The target was a RimJ/RimL-family protein N-acetyltransferase from Bacillota: MAYEVRRAVKDDAKALANIIVESWRSAYSKIIPEDEIIRFLDKDRRQKQFEKFIEDGEIVLIGIHDGVPCGLVFANKGNDEQLEDCGSIYSMYLLKEYWGKGLATQLMDSVIKILKDEGCKQVSLWVYEANVRARRFYEKCGFGFDGTKKYSHFSNKPVELRYKRQI

The starting design was a 69-residue minibinder: MSRKLKRVVEILLDQGKEEEAEVAVGAFDFFGLDKDDSLDNIDEALEEVYDDYLMHYPFLMNKARKLRR

Predicted complex (target, then binder):
Amino acid sequence: MAYEVRRAVKDDAKALANIIVESWRSAYSKIIPEDEIIRFLDKDRRQKQFEKFIEDGEIVLIGIHDGVPCGLVFANKGNDEQLEDCGSIYSMYLLKEYWGKGLATQLMDSVIKILKDEGCKQVSLWVYEANVRARRFYEKCGFGFDGTKKYSHFSNKPVELRYKRQI
Amino acid sequence: MSRKLKRVVEILLDQGKEEEAEVAVGAFDFFGLDKDDSLDNIDEALEEVYDDYLMHYPFLMNKARKLRR
Repeated sequence: MAYEVRRAVKDDAKALANIIVESWRSAYSKIIPEDEIIRFLDKDRRQKQFEKFIEDGEIVLIGIHDGVPCGLVFANKGNDEQLEDCGSIYSMYLLKEYWGKGLATQLMDSVIKILKDEGCKQVSLWVYEANVRARRFYEKCGFGFDGTKKYSHFSNKPVELRYKRQI
Repeated sequence: MSRKLKRVVEILLDQGKEEEAEVAVGAFDFFGLDKDDSLDNIDEALEEVYDDYLMHYPFLMNKARKLRR
């Protein structure tokens, strides 16, 4: 499939909000308690947050197919584990109908190029242990589990795994 | 830290909610909320942590950790 992948602008924030809210419903309904997911499904709040991320110059990419926004990635060159020269991917979300159709790979390749250009020599992300689809995708992209785990803040304490890749 | 952020963090830490407290620190910095030195809306600020800021907790925790330098 042919996708346009580009840096998001402020006017994209409404579409980004739709993507993240719908993706949370699709991806996490069996991992995170439903009453805790519902707190995050406010598109107006998500739109305002993406406007701020974009205005502050964070790496926000949007994927588009036939004029329809369908995926996003959110990243920067910071890291919460004191790793030198390590970028962070905080979010990668696709509308469900675009899973397994090359969009995630194109978003990943694009964000990796930006992180390389900003001087990162590695990149890390956190993924839920129970999210097998995402783990398989990140492994295919050259990420590996680095042995670091944490418990999420949600009440059922789902486990998150840190994955890293040299870039 | 503003008096508001200090109070929010104190409440969260007293409840044993360390990640939430870090998220609040990051959010106040990122969204420019640390200029508000009022104690009037503490309950609303606490509610925002759960209803809003935890959505992006890895980013906001990273912001908070960079501020500790």

Let's begin with the site. The target offered an aromatic patch around Phe53, Phe74 and Tyr90, and another around Trp24 and Phe40, close to the positive charges of Arg39, Arg45 and Arg46. It also presented Lys150 on a strand, and Asp80, Glu81 and His153 on loops. The binder met this surface mainly through its third helix, with Phe30 and Phe31 joining in from the second.

Every structure and binding outcome here was computed, and none was measured. In each trial, a script made replacements in the best design so far, which we'll call the reference.

## Trial 1: L54E and F59E

With L54E and F59E, predicted binding was reduced. On the binder's third helix, Leu54 had rested against the target's His153, and Phe59 against its Phe53, Glu58, Phe74 and Tyr90. The variant could not be placed confidently. A negative charge plausibly suited that aromatic, partly acidic patch poorly, though either replacement could have been responsible.

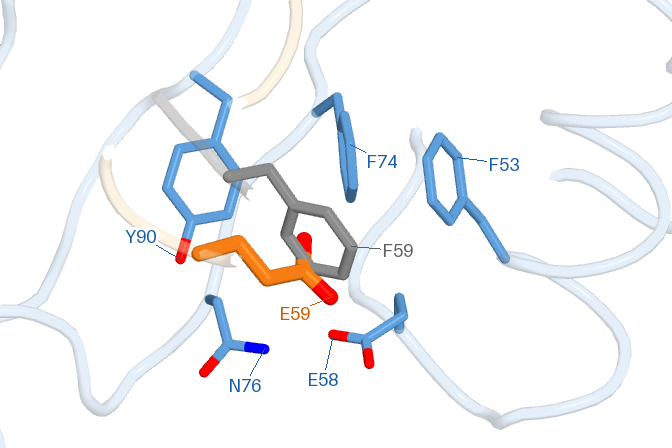
F59E, with the old side chain gray, the new one orange, and target Phe53, Glu58, Phe74 and Tyr90 blue. These views use one predicted model apiece and draw its polar contacts as dashes; the text goes by what most predictions agree on, which may be fewer bonds.

## Trial 2: F30L and F59S

F30L and F59S were predicted to impair binding. Binder Phe30 had packed against target Lys52, Phe53 and Asp56, so both phenylalanines had touched Phe53. No reliable arrangement emerged, but the smaller side chains may have left that surface poorly covered.

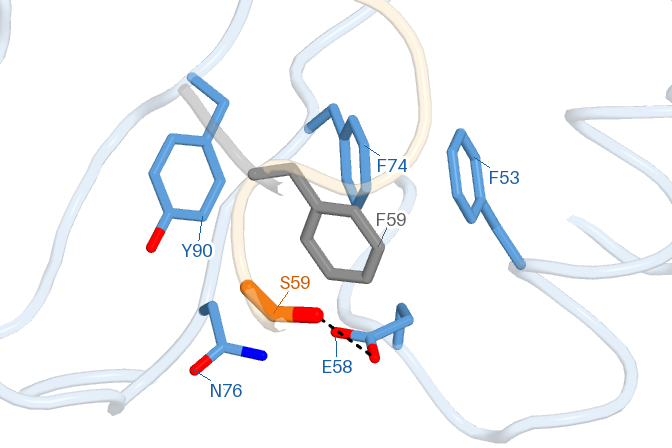
F59S beside target Phe53, Glu58, Phe74 and Tyr90.

## Trial 3: E19N and H56M

E19N and H56M left predicted binding essentially unchanged. Binder position 19, on the second helix, went from grazing the target to making no consistent contact. Met56 kept histidine's packing against target Gln49 and Phe53 but lost the hydrogen bond to Gln49. Gains and losses elsewhere may have balanced out, and the starting design remained the reference.

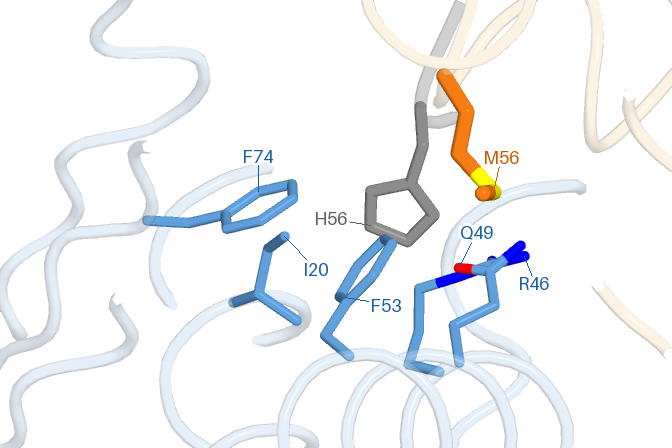
H56M among target Arg46, Gln49, Phe53 and Phe74.

## Trial 4: Y57D and N62F

Pairing Y57D with N62F reduced predicted binding. Binder Tyr57 had leaned on target Lys150 and His153, while Asn62 had touched target Asn79 and hydrogen-bonded to Tyr90. A phenylalanine side chain cannot make that bond, and aspartate offers less packing surface than tyrosine. Either loss might have mattered, but the variant's placement was uncertain.

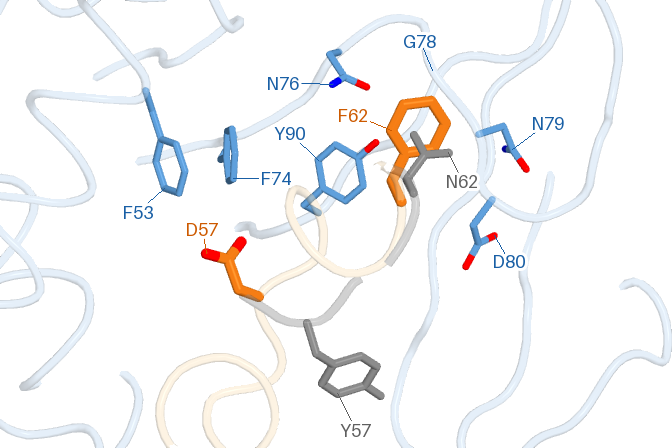
N62F and Y57D, overlaid on the earlier design's pose, with target Asn79, Asp80 and Tyr90.

## Trial 5: F30R and R65A

F30R with R65A was predicted to impair binding. Binder Arg65 had formed a salt bridge with target Glu81 and a hydrogen bond to the backbone of Asp80, both beyond alanine's chemistry. Arginine at 30 may also have been unwelcome beside target Lys52, although the new contacts could not be established.

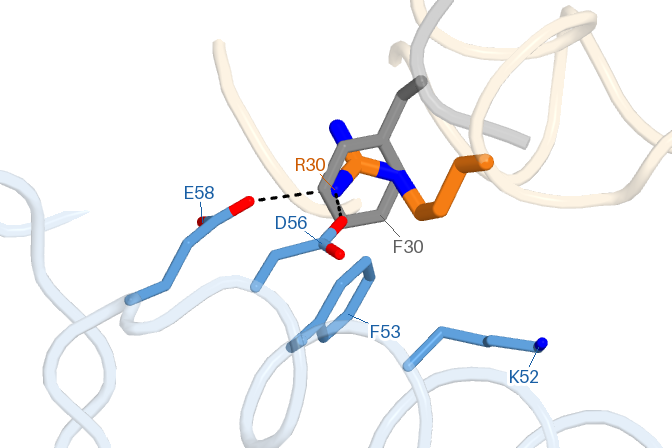
F30R near target Lys52, Phe53, Asp56 and Glu58.

## Trial 6: F59N and R65N

After F59N and R65N, predicted binding was reduced. Small, neutral amides replaced the ring that had met the target's aromatic patch and the charge that had reached its Glu81. Those losses were a plausible cause, with no dependable model of the complex to confirm it.

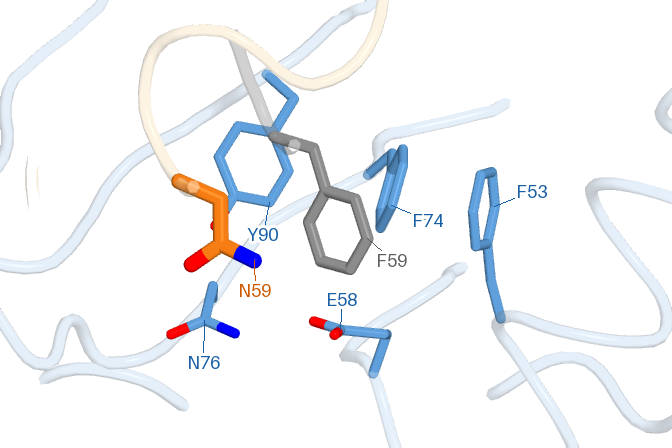
F59N with target Phe53, Glu58, Phe74 and Tyr90.

## Trial 7: M55E and P58D

M55E and P58D were predicted to improve binding. Binder Met55 had packed against target Ile20, Trp24, Phe40 and Arg46. Glutamate gave up Ile20 and Trp24 but formed salt bridges with Arg45 and Arg46. A helical turn along, Asp58 kept proline's contact with target Tyr90 and added a salt bridge to Lys150.

Notice that both acids found positive partners. That probably helped, as might removing a proline from a helix, but we can't divide the credit. Both replacements entered the reference.

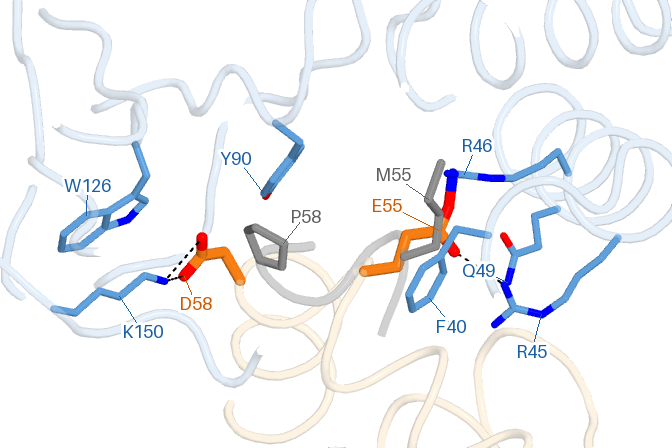
M55E and P58D with target Phe40, Arg45, Arg46, Tyr90 and Lys150.

## Trial 8: Y50W and H56Y

Y50W and H56Y reduced predicted binding relative to that new reference. Binder Tyr50 had packed against target Arg39, whereas tryptophan only brushed Arg39 and His153. Tyr56 preserved histidine's hydrogen bond to target Gln49 and extended its packing to Phe74. Perhaps the loss at 50 outweighed that gain, or the larger rings fitted less comfortably.

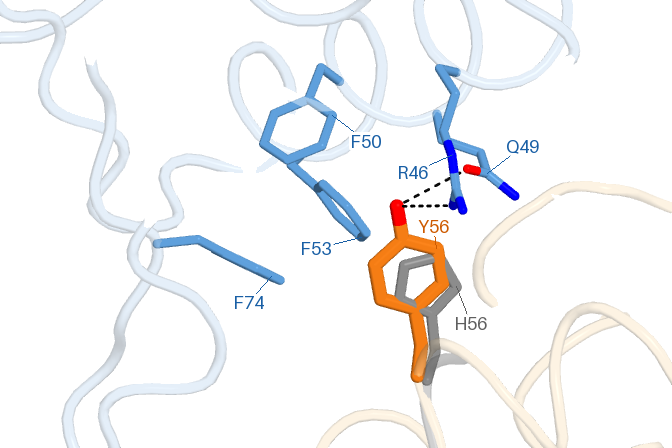
H56Y beside target Gln49, Phe53 and Phe74.

## Trial 9: Y53T and D58V

With Y53T and D58V, predicted binding was greatly reduced. Binder Tyr53 had packed against and hydrogen-bonded to target His153, and Asp58 had paired with target Lys150. The variant had no trustworthy placement, but threonine's short reach and valine's lack of charge were likely liabilities. Both also branch near the backbone, which helices tend to disfavor.

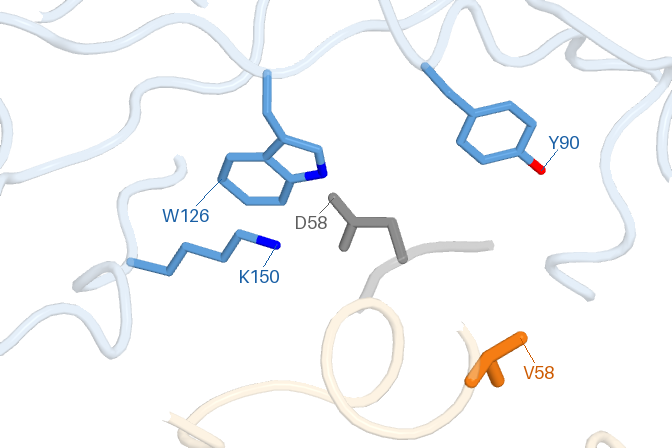
D58V, superimposed on the earlier design's pose, with target Tyr90, Trp126 and Lys150.

## Trial 10: A45V and N62R

A45V together with N62R improved predicted binding. Binder position 45 had no lasting target contact before or after. At 62, arginine retained asparagine's hydrogen bond to target Tyr90, added another to Ser88 and formed a salt bridge with Asp80. Elsewhere, binder Glu48 lost its bridge to target Arg45.

A long, positive side chain reaching an acidic loop seemed the likelier explanation, though valine could have acted indirectly. Both replacements were carried forward.

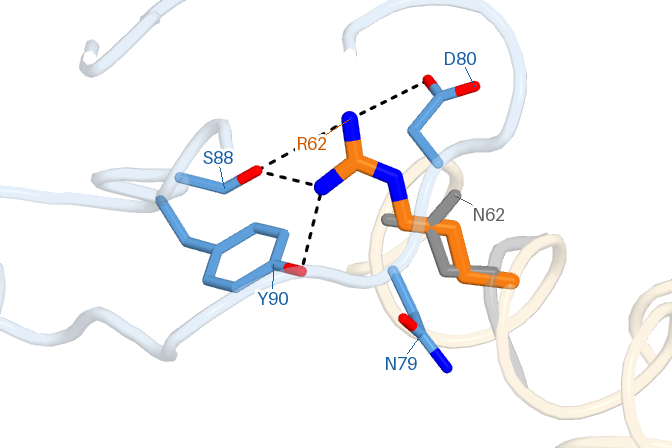
N62R among target Asn79, Asp80, Ser88 and Tyr90.

## Trial 11: D52Q and D58L

D52Q and D58L were predicted to impair binding severely. Binder Asp52 had paired with target Arg45 and hydrogen-bonded to Gln49, while Asp58 had paired with target Lys150. Neutralizing both acids presumably weakened the charge match, although the resulting complex was too uncertain to inspect.

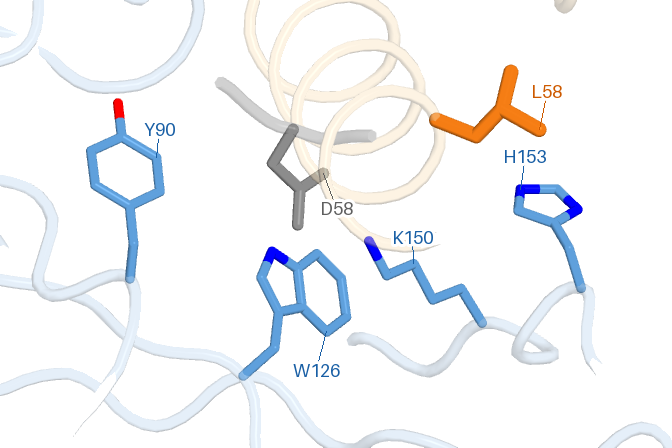
D58L, laid over the earlier design's pose, with target Tyr90, Trp126, Lys150 and His153.

## Trial 12: D52L and E55F

With D52L and E55F, predicted binding was greatly improved. Binder Leu52 traded aspartate's polar bonds for packing against target Gln49. Phe55 gave up glutamate's salt bridges and settled against target Trp24, Arg39, Phe40 and Phe154.

How could the binder afford to lose those charges? Its Asp51 paired with target Arg45 and Arg46, and its Glu48 regained the bridge to Arg45. Neighboring acids may therefore have satisfied the arginines while the new ring covered an aromatic surface. The replacements were tested together, and both joined the reference.

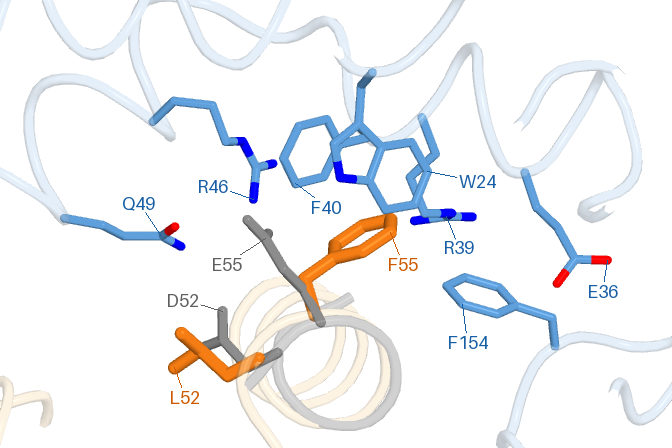
E55F and D52L with target Trp24, Arg39, Phe40, Gln49 and Phe154.

## Trial 13: D51W and F59L

D51W and F59L sharply reduced predicted binding. Binder Trp51 lay against target Arg39, Phe40 and Arg45, but lost aspartate's salt bridges and its hydrogen bond to Gln49. Leu59 still touched target Phe53 and Tyr90, without reaching Glu58 or Phe74. The added bulk at 51 apparently could not offset these losses.

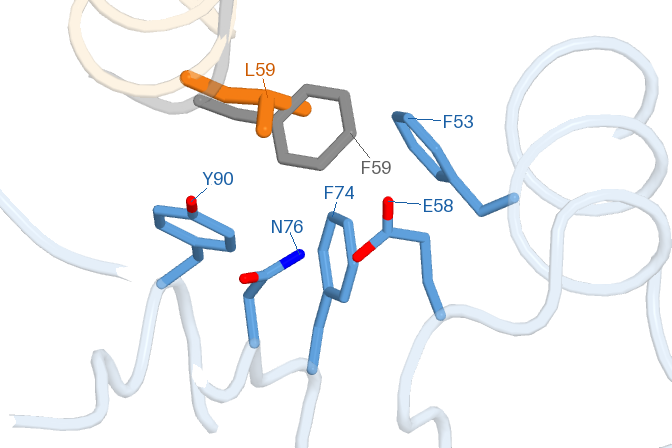
F59L beside target Phe53, Glu58, Phe74 and Tyr90.

## Trial 14: D51N and F59Q

D51N with F59Q was predicted to impair binding substantially. Binder Asn51 hydrogen-bonded to target Arg46, Gln49 and the backbone of Arg39, but the salt bridges were gone. Gln59 still touched target Phe53, Phe74 and Tyr90. With so many partners retained, the result suggested that charge at 51, a ring at 59, or both mattered beyond simple contact.

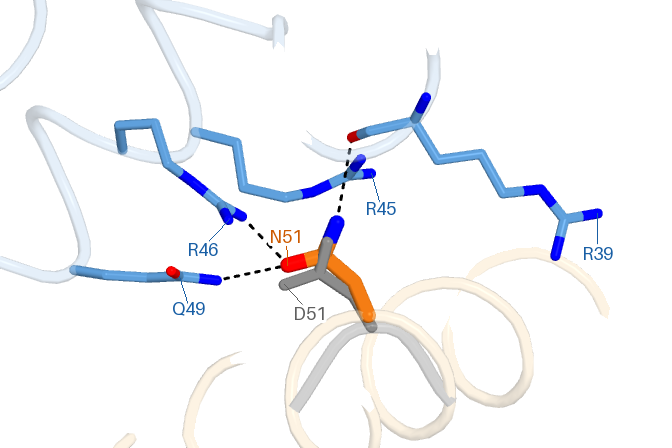
D51N among target Arg39, Arg45, Arg46 and Gln49.

## Trial 15: F30N and F59K

Following F30N and F59K, predicted binding was greatly reduced. Both binder rings had rested on target Phe53, and the variant could not be positioned reliably. You might expect lysine to benefit from target Glu58, but any such attraction seemingly failed to make up for the aromatic packing.

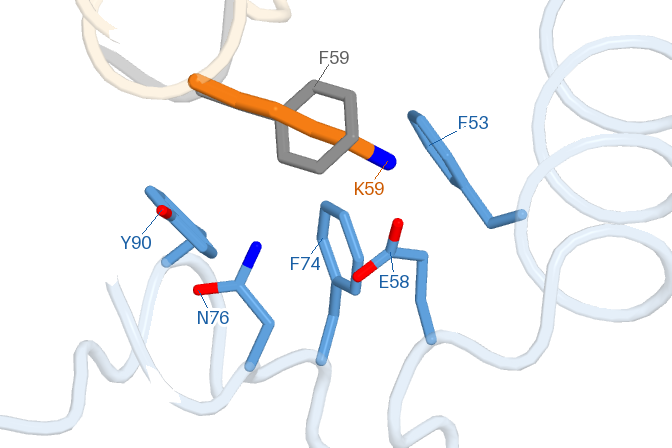
F59K, overlaid on the earlier design's pose, with target Phe53, Glu58, Phe74 and Tyr90.

## Trial 16: L52T and Y53V

L52T and Y53V reduced predicted binding. Binder Thr52 only skimmed target Gln49, where leucine had packed, and Val53 touched target His153 without tyrosine's hydrogen bond. Although some contacts appeared elsewhere, binder Phe55 lost touch with target Arg39 and Phe154, suggesting that the effects spread along the helix.

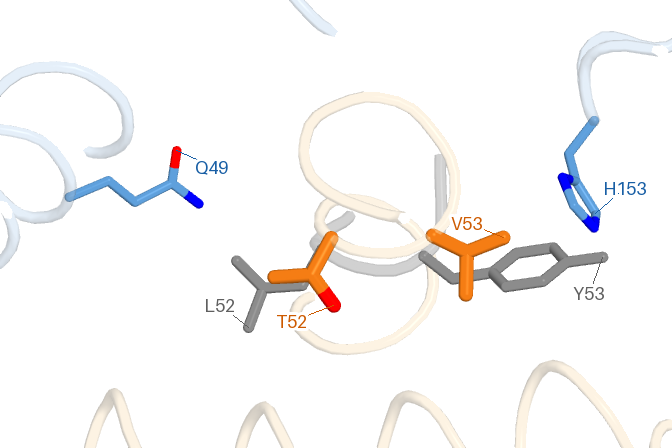
Y53V and L52T with target Gln49 and His153.

## Trial 17: F30W and R62K

F30W and R62K were predicted to impair binding severely. Binder Trp30 kept much of phenylalanine's packing and hydrogen-bonded to target Asp56. Lys62 preserved arginine's hydrogen bond to target Ser88 and packed against Asp80 and Tyr90. These local contacts did not explain the drop. Losses elsewhere may have contributed, including the bridge from binder Asp58 to target Lys150.

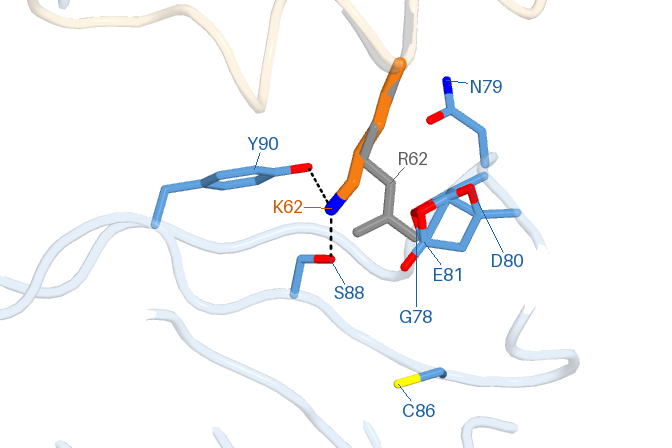
R62K near target Asn79, Asp80, Ser88 and Tyr90.

## Trial 18: E48Y and Y53H

With E48Y and Y53H, predicted binding was sharply reduced. Binder Tyr48 exchanged glutamate's salt bridge to target Arg45 for packing there and a hydrogen bond to Gln49. His53 kept the same kinds of contact with target His153 as tyrosine. The lost charge pair was a plausible cause, though neither replacement was tested alone.

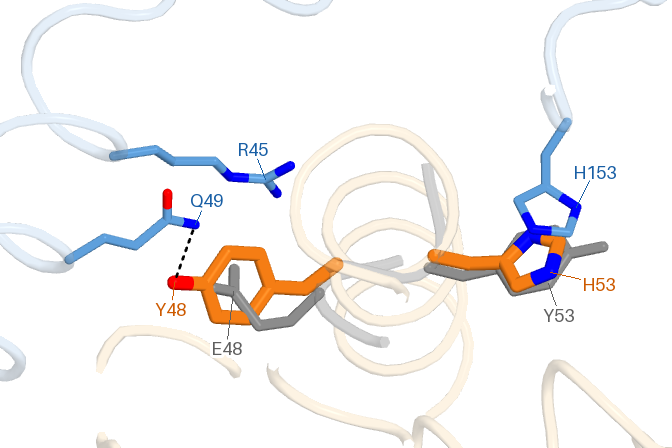
E48Y and Y53H with target Arg45, Gln49 and His153.

## The design and its lessons

The best design was the reference established in trial 12: MSRKLKRVVEILLDQGKEEEAEVAVGAFDFFGLDKDDSLDNIDEVLEEVYDLYLFHYDFLMRKARKLRR

It carried A45V, D52L, M55F, P58D and N62R, and its predicted binding was greatly improved over the start.

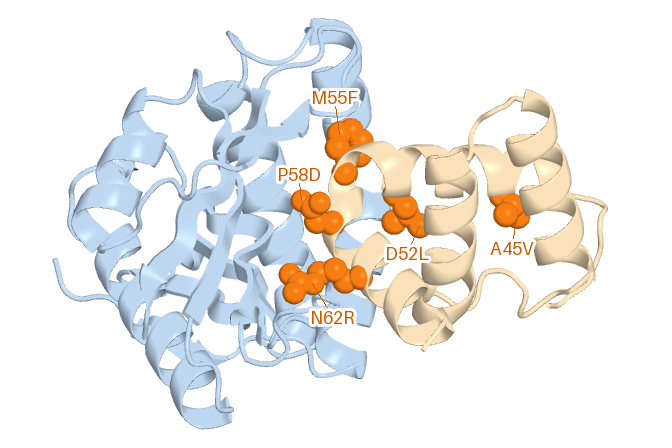
The whole final complex, with the target pale blue, the binder pale orange and side chains that differ from the start as orange spheres.

So what did this target want? Replacements always came in pairs, so each lesson about a single position is an inference. The predictions favored phenylalanine at binder position 59, against target Phe53, Phe74 and Tyr90, and at 30, beside target Lys52 and Phe53. Position 55 could use glutamate to engage the arginines, but fared best as phenylalanine against target Trp24, Phe40 and Phe154, accompanied by binder Leu52.

Around those rings, the predictions favored matched charges: binder Glu48 for target Arg45, Asp51 for Arg45 and Arg46, and Asp58 for Lys150. They also favored hydrogen-bonding side chains with reach, namely binder Tyr53 at target His153 and binder Arg62 at target Ser88.

The changes to avoid, by these predictions, were replacing the binder's rings at 30, 53 or 59 and neutralizing its acids at 48, 51 or 58. Larger rings were no general remedy. The preferred binder laid phenylalanines on the target's aromatic patches and kept acids within reach of the positive charges beside them.